Our target is YedF, a sulfurtransferase-like selenium metabolism protein from Actinomycetota. The site we are looking at takes in the acidic end of a helix and the loops around it, and our binder is a nanobody.

The target sequence is: MGKVVFICTDKIGQGDEELGRKLIGSFLYSLARTEPKPEAVLFMNAGVRLACEGSPALDDLRLLAEDGVAIKSCGTCLDYHALKDKLAIGEVGNMNDTAATFMAASDVVTIA

The starting nanobody is: QLQLVESGGGLVQPGGSLRLSCEASGFTSPLRRVYWYRQAPGKQRELVAFIRSGGGTGYADSVKGRFTISRDNAKNTVYLQMNSLRPEDTAIYYCVTLRYERRTLEPYWGKGTPVTVSS

Co-folded model of the target and the binder:
């Protein structure tokens, strides 16, 4: 298996929150338009918001999916944030499959 | 209307070559990932090759070293160069792309182009 991108935040890093949100958007924009591509993008915790209705990242995530990148969001996280019915792209993932994916991946790029 | 049209199939002797084309029309942007599948009579469809928007490729083990997938984004066209053809490559070959429709990723299939490898 190739690389997996793991995103557990809707804003990169500590510090200015508005800048952090702009940076995660910029990252996804670039990821959709450059090579190489990851095999999957996995969302957990606050990161699941990026795959939900209202997210500015939806167009870029759609481009990634159309290029064969799997998009998955943590089901427990969606439930906790009351977003299960608002998932706009990708599939609901579970922790067993996610753990297997991490251990099978050649590299896991973590954005926190 | 979104269409994928395959061409370039035909009858060829073992060891010969064919170049298949998959031309897209009605799409407002270049194709992203494109797959070639094939289906022999009485068998299930199988993946042959794929190419991503930026040129990354993958191949089934049965065709590695013999087939090459490529793309011309200016023409919105994907090619499959098939060399060293064998009778077991006889099949209908389809190109397929994915588009996000509403909330689901939907496959769009071409009509297929037949390839027969026979003496």

Every structure and outcome here is a computed picture of the interface, and nothing has been measured at the bench.

At the outset, the nanobody's CDR1 loop lies against target Glu66 and Asp67. CDR2 also meets Asp67 and extends toward target Glu35, while CDR3 crosses the helix toward target Ile89 and Glu53. We compare each mutant with the best design so far, which I call the reference.

We begin with R32K, G54N and L98H. Binder Arg32 forms a salt bridge with target Asp67, Gly54 hydrogen-bonds through its backbone to target Glu35, and Leu98 grazes the helix. The result is a predicted loss. The mutant cannot be placed reliably on the target, so we have no contacts to explain why.

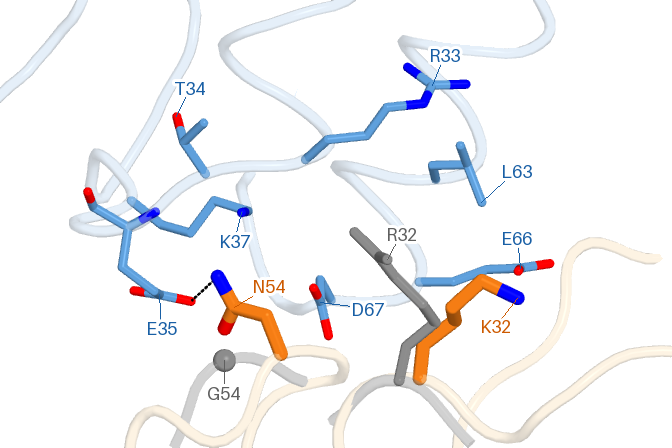
R32K and G54N near target Glu35 and Asp67, with old side chains gray, new ones orange and target residues blue. The close-ups each come from a single predicted structure, whose polar contacts are dashed; some don't hold up in repeat predictions, and the text doesn't count them.

Now take R52E and L105G. Binder Arg52 rests against target Lys37 and Asp67, and Leu105 against target Ala65 and Glu66. Predicted affinity is essentially unchanged, and the reference stays. Glu52 still touches Lys37 but sits near the like charge of target Glu35, while Gly105 loses contact. New packing by binder Arg103 along target residues 87 to 89 may compensate.

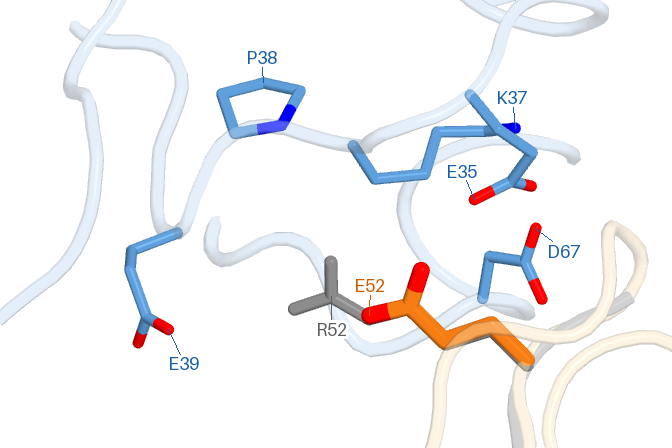
R52E beside target Glu35, Lys37 and Asp67.

G54S and L105P alter the glycine bonded to target Glu35 and that same leucine. Together they are expected to reduce affinity. No dependable arrangement emerges, though both swaps restrict the backbone and might disturb the loops.

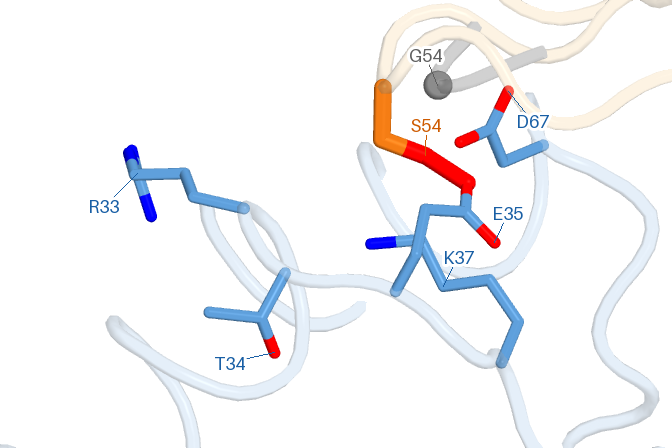
G54S near target Arg33, Thr34 and Glu35.

Next come R32H, S53N and Y100F. Binder Arg32 and Ser53 both engage target Asp67, while Tyr100 lies across the helix and target Ile89, hydrogen-bonding to the backbone of target Gly90. Here we get a large predicted loss. The complex is too uncertain to read, but changing these polar partners together is a plausible cause.

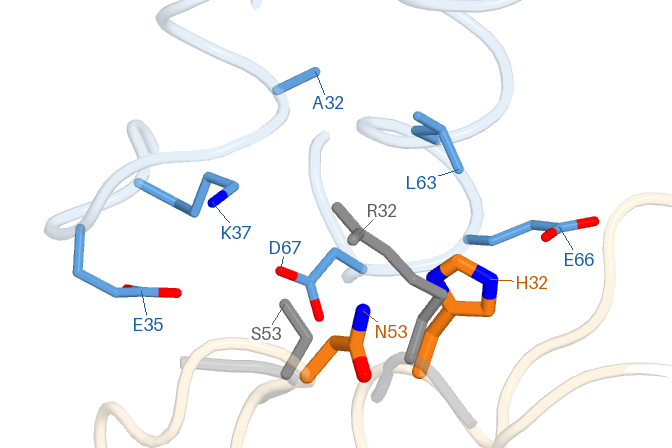
R32H and S53N around target Leu63, Glu66 and Asp67.

What about R52T, Y100D and R103E? Besides Arg52 by target Lys37 and Tyr100 on the helix, this changes binder Arg103, the salt-bridge partner of target Glu53. Affinity is expected to fall sharply. Without a trustworthy structure, we can only suspect that the new carboxylates suit this acidic surface poorly.

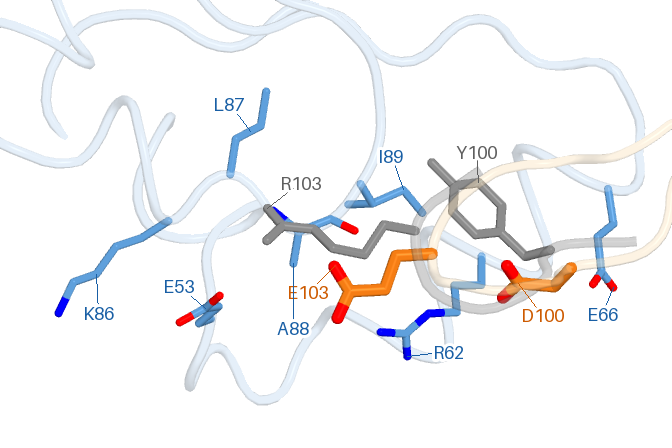
Y100D and R103E laid onto the reference pose, near target Glu53, Arg62 and Glu66.

We turn to R32G and R33A in CDR1. Binder Arg32 pairs with target Asp67 and bonds to the target backbone, close to the positive target Lys37. Binder Arg33 touches target Asp67 and Gly68, with backbone bonds to Glu66 and Asp67. This is a large predicted gain, and the mutant becomes the reference. Gly32 only brushes the target, while Ala33 keeps those backbone bonds. Perhaps shedding bulk and the repulsion from Lys37 outweighs a salt bridge, though we cannot separate the swaps.

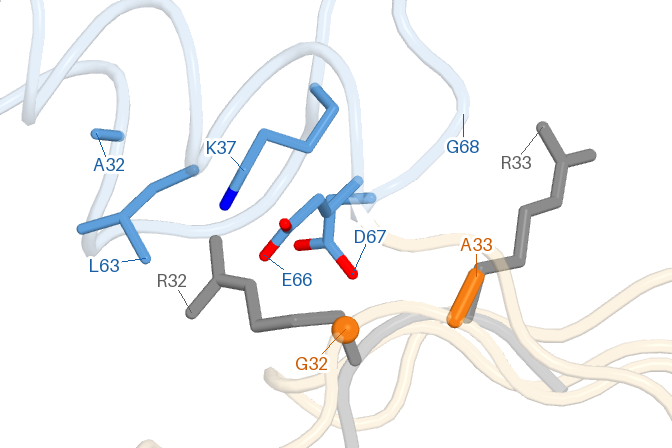
R32G and R33A beside target Lys37, Glu66 and Asp67.

From there we try G32R, A33R and R103K, changing the small residues beside target Glu66 and Asp67 and the arginine paired with target Glu53. The predicted loss is large. Both CDR1 arginines recover their contacts, and Lys103 keeps the salt bridge but drops a bond to the target backbone. Extra CDR1 contacts, it seems, need not mean a better fit.

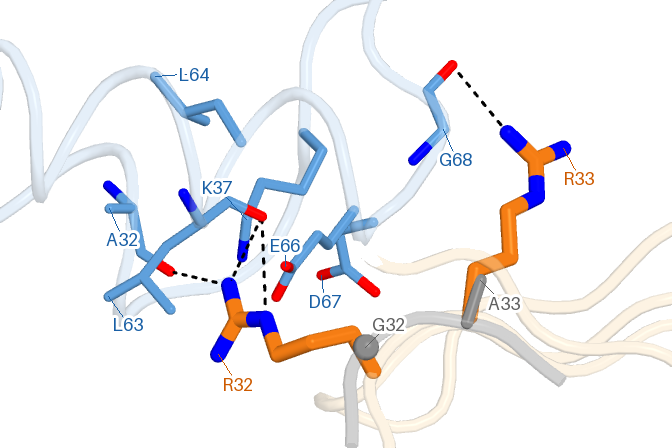
G32R and A33R near target Lys37, Asp67 and Gly68.

Consider G56S, G58D and P107K. Binder Gly56 just reaches target Glu35, and the other two have no lasting contact. These swaps are expected to enhance affinity, and all three enter the reference. Ser56 now hydrogen-bonds to Glu35, which gives up a salt bridge to binder Arg52. The new hydroxyl is the likeliest explanation, although Asp58 and Lys107, still out of contact, could act indirectly.

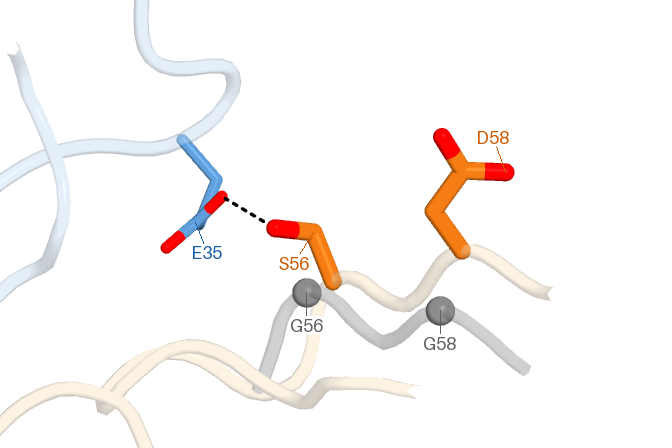
G56S and G58D with target Glu35.

Then we have A33R, S56G and R103K, at positions that meet target Asp67, Glu35 and Glu53, respectively. A large predicted loss follows. Binder Arg33 adds contact with target Gly68, Gly56 loses the bond to Glu35, and Lys103 retains only its salt bridge. This mutant shares A33R and R103K with an earlier loss, which casts suspicion on both without isolating either.

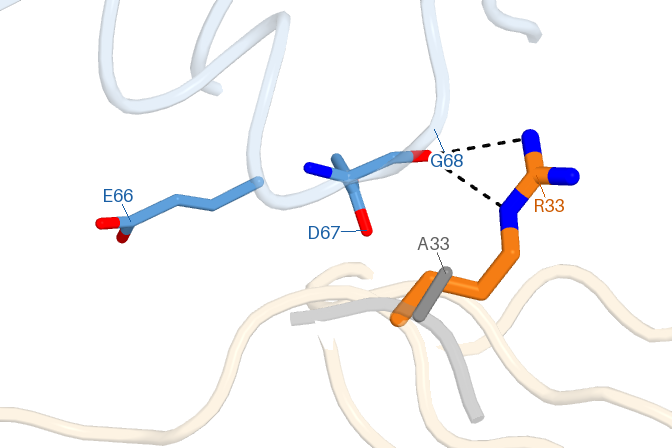
A33R against target Glu66, Asp67 and Gly68.

With Y35S, G54R and Y100S, we change a tyrosine skimming target Gly68, the glycine at target Glu35, and the tyrosine reaching target Ile89 and Gly90. The combination is expected to reduce affinity greatly. Ser35 loses touch, and Arg54 trades Glu35 for the target's Arg33. Ser100 stays on the helix but lets go of Ile89 and Gly90, probably because it is too short to span the gap.

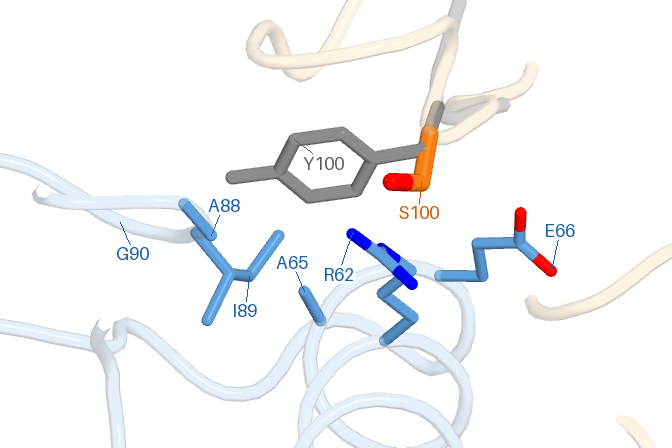
Y100S among target Arg62, Glu66, Ile89 and Gly90.

Our next mutant carries A33H, L98T and R103Y. Binder Ala33 sits against target Asp67, Leu98 lightly touches the helix, and Arg103 pairs with target Glu53. We see a large predicted loss, with no credible placement. Histidine might crowd the backbone bonds at position 33, but that is conjecture.

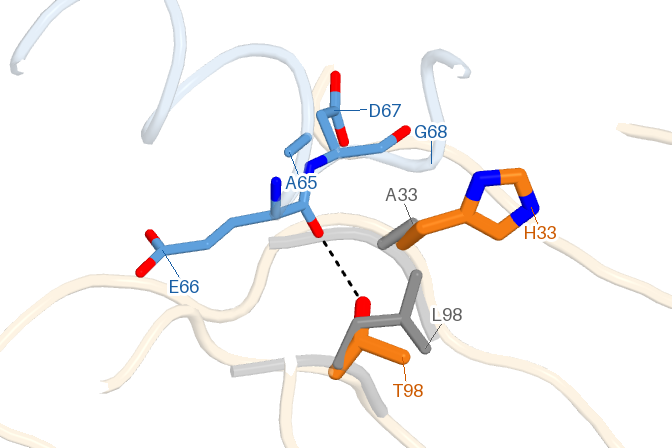
A33H and L98T near target Ala65, Glu66 and Asp67.

Now for S53T, G55A and Y100F. Binder Ser53 bonds to target Asp67, Gly55 grazes target Glu35, and Tyr100 bonds to the backbone of target Gly90. Predicted affinity drops. Thr53 preserves its hydrogen bonds, Ala55 makes no stable contact, and Phe100 still packs but loses Gly90. That suggests a role for the tyrosine hydroxyl, though the CDR2 swaps may contribute.

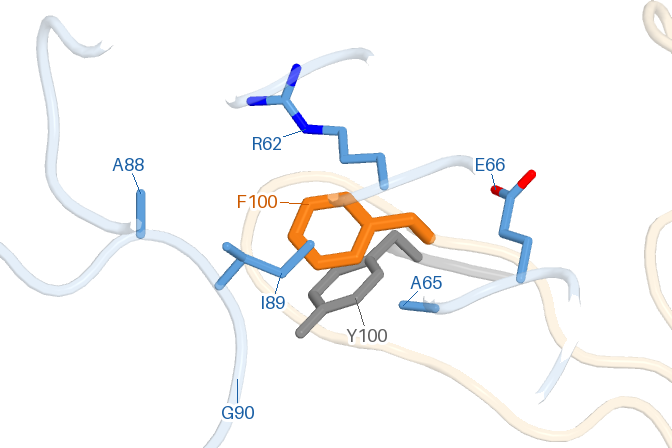
Y100F beside target Arg62, Ile89 and Gly90.

R52E, S53L and L105F replace two neighbors of target Asp67 and the leucine on target Ala65 and Glu66. They are expected to reduce affinity substantially, and the binding geometry is unresolved. Since R52E appeared earlier in a neutral mutant, I suspect the loss of the Ser53 hydroxyl or the added bulk at 105.

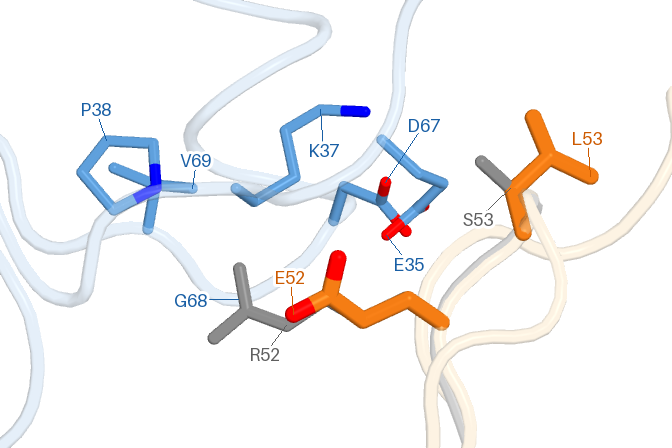
R52E and S53L laid onto the reference pose, near target Lys37 and Asp67.

Take R52H and R103N, which remove the arginine on target Lys37 and Asp67 and the one bridging to target Glu53. The prediction hardly moves, so we keep the reference. His52 holds similar contacts and bonds to the Asp67 backbone, binder Ser56 adds a backbone bond to target Glu35, and Asn103 merely brushes target Ala88. Either the salt bridge is dispensable or the new bonds offset it.

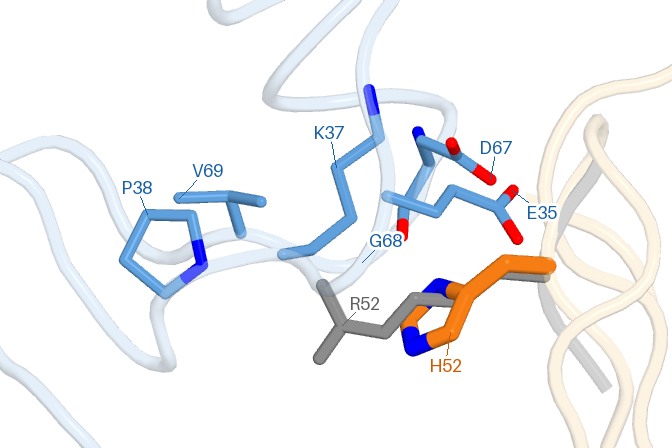
R52H beside target Lys37 and Asp67.

In G54A, R99E and Y100N, the old residues supply a backbone bond to target Glu35, a salt bridge to target Glu66, and a ring against target Arg62 and Ile89. The outcome is a large predicted loss. There is no reliable structure to inspect, but a carboxylate facing Glu66 and a missing ring are both reasonable suspects.

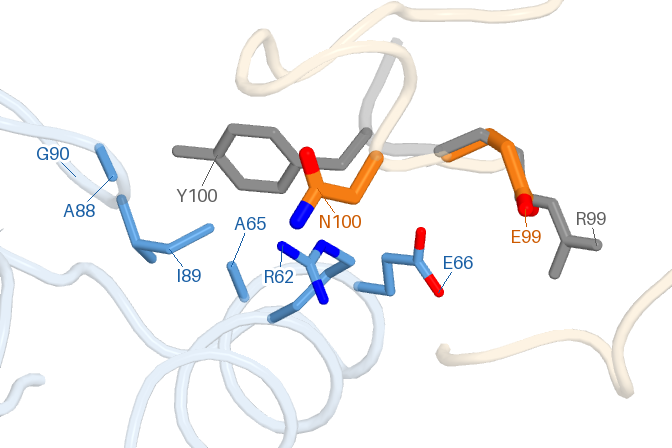
Y100N and R99E laid onto the reference pose, near target Arg62, Glu66 and Ile89.

We move to Y35N, R52V and S53N. Binder Tyr35 skims target Gly68, while Arg52 and Ser53 meet target Asp67. Much weaker binding is predicted, and the mutant's position is uncertain. Asparagine may fit Asp67 less well than the compact serine does, although we cannot single it out.

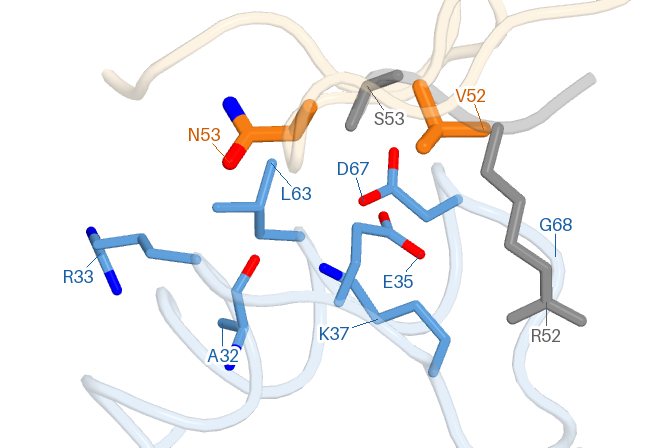
R52V and S53N near target Lys37, Asp67 and Gly68.

Here are S29G, P30I and L98Q. Binder Ser29 and Pro30 have no persistent target contact, and Leu98 lightly touches target Ala65, Glu66 and Gly68. We get a predicted gain, and all three swaps join the reference. Gln98 hydrogen-bonds to the Ala65 backbone and, along with binder Arg99, packs against Glu66. Ile30 grazes Glu66, and Gly29 stays clear. An amide plausibly suits the exposed backbone at a helix end, though the CDR1 changes may also help.

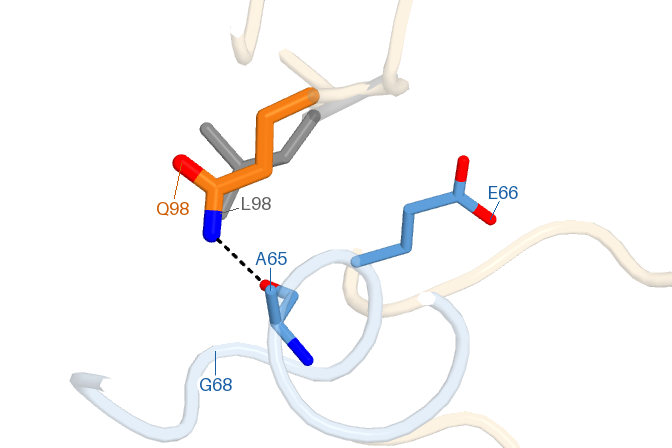
L98Q beside target Ala65, Glu66 and Gly68.

Now consider G54Y, S56N and R103F. Binder Gly54 and Ser56 both bond to target Glu35, and Arg103 engages target Glu53 and the backbone of target Asp85 and Leu87. This mutant is expected to reduce affinity. Tyr54 leans on target Arg33, Asn56 on Glu35, and Phe103 on Glu53 and target Ala88. That packing apparently fails to replace the lost polar bonds, even with new salt bridges from binder Arg52 and Arg99.

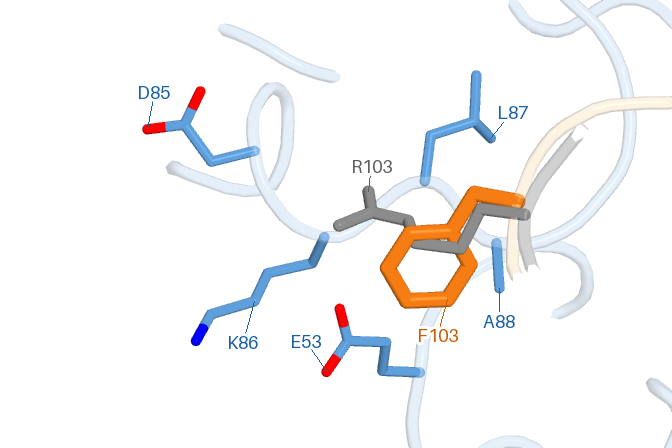
R103F among target Glu53, Asp85, Leu87 and Ala88.

The best design overall therefore carries S29G, P30I, R32G, R33A, G56S, G58D, L98Q and P107K. It shows a large predicted gain over the start, and its interface is modelled with confidence.

Its sequence is: QLQLVESGGGLVQPGGSLRLSCEASGFTGILGAVYWYRQAPGKQRELVAFIRSGGSTDYADSVKGRFTISRDNAKNTVYLQMNSLRPEDTAIYYCVTQRYERRTLEKYWGKGTPVTVSS

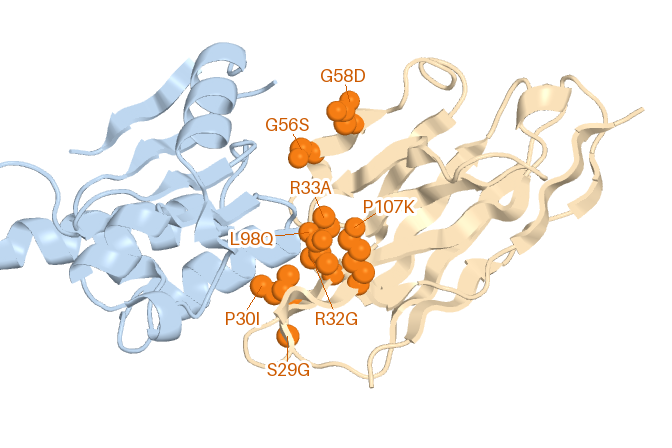
The whole final complex, with the target pale blue, the binder pale orange and side chains that differ from the start as orange spheres.

So what does this target want? The predictions favor a close, hydrogen-bonded fit around target Ala65, Glu66 and Asp67. On the binder, that means small residues at 32 and 33, with the backbone of 33 doing the bonding, a compact hydroxyl at 53, and an amide at 98. On one flank they favor Gly54 and Ser56 facing target Glu35. On the other they favor Tyr100, whose ring lies on target Arg62 and Ile89 while its hydroxyl reaches target Gly90.

Binder Arg52, Arg99, Arg103 and Leu105 complete the interface, with some room for change at 52, 103 and 105. Because the swaps come in groups, each preference is an inference. Still, the predictions argue against bulk at 32 and 33, against replacing Ser53, Gly54 or Tyr100, and against acidic CDR3 side chains facing target Glu53 and Glu66.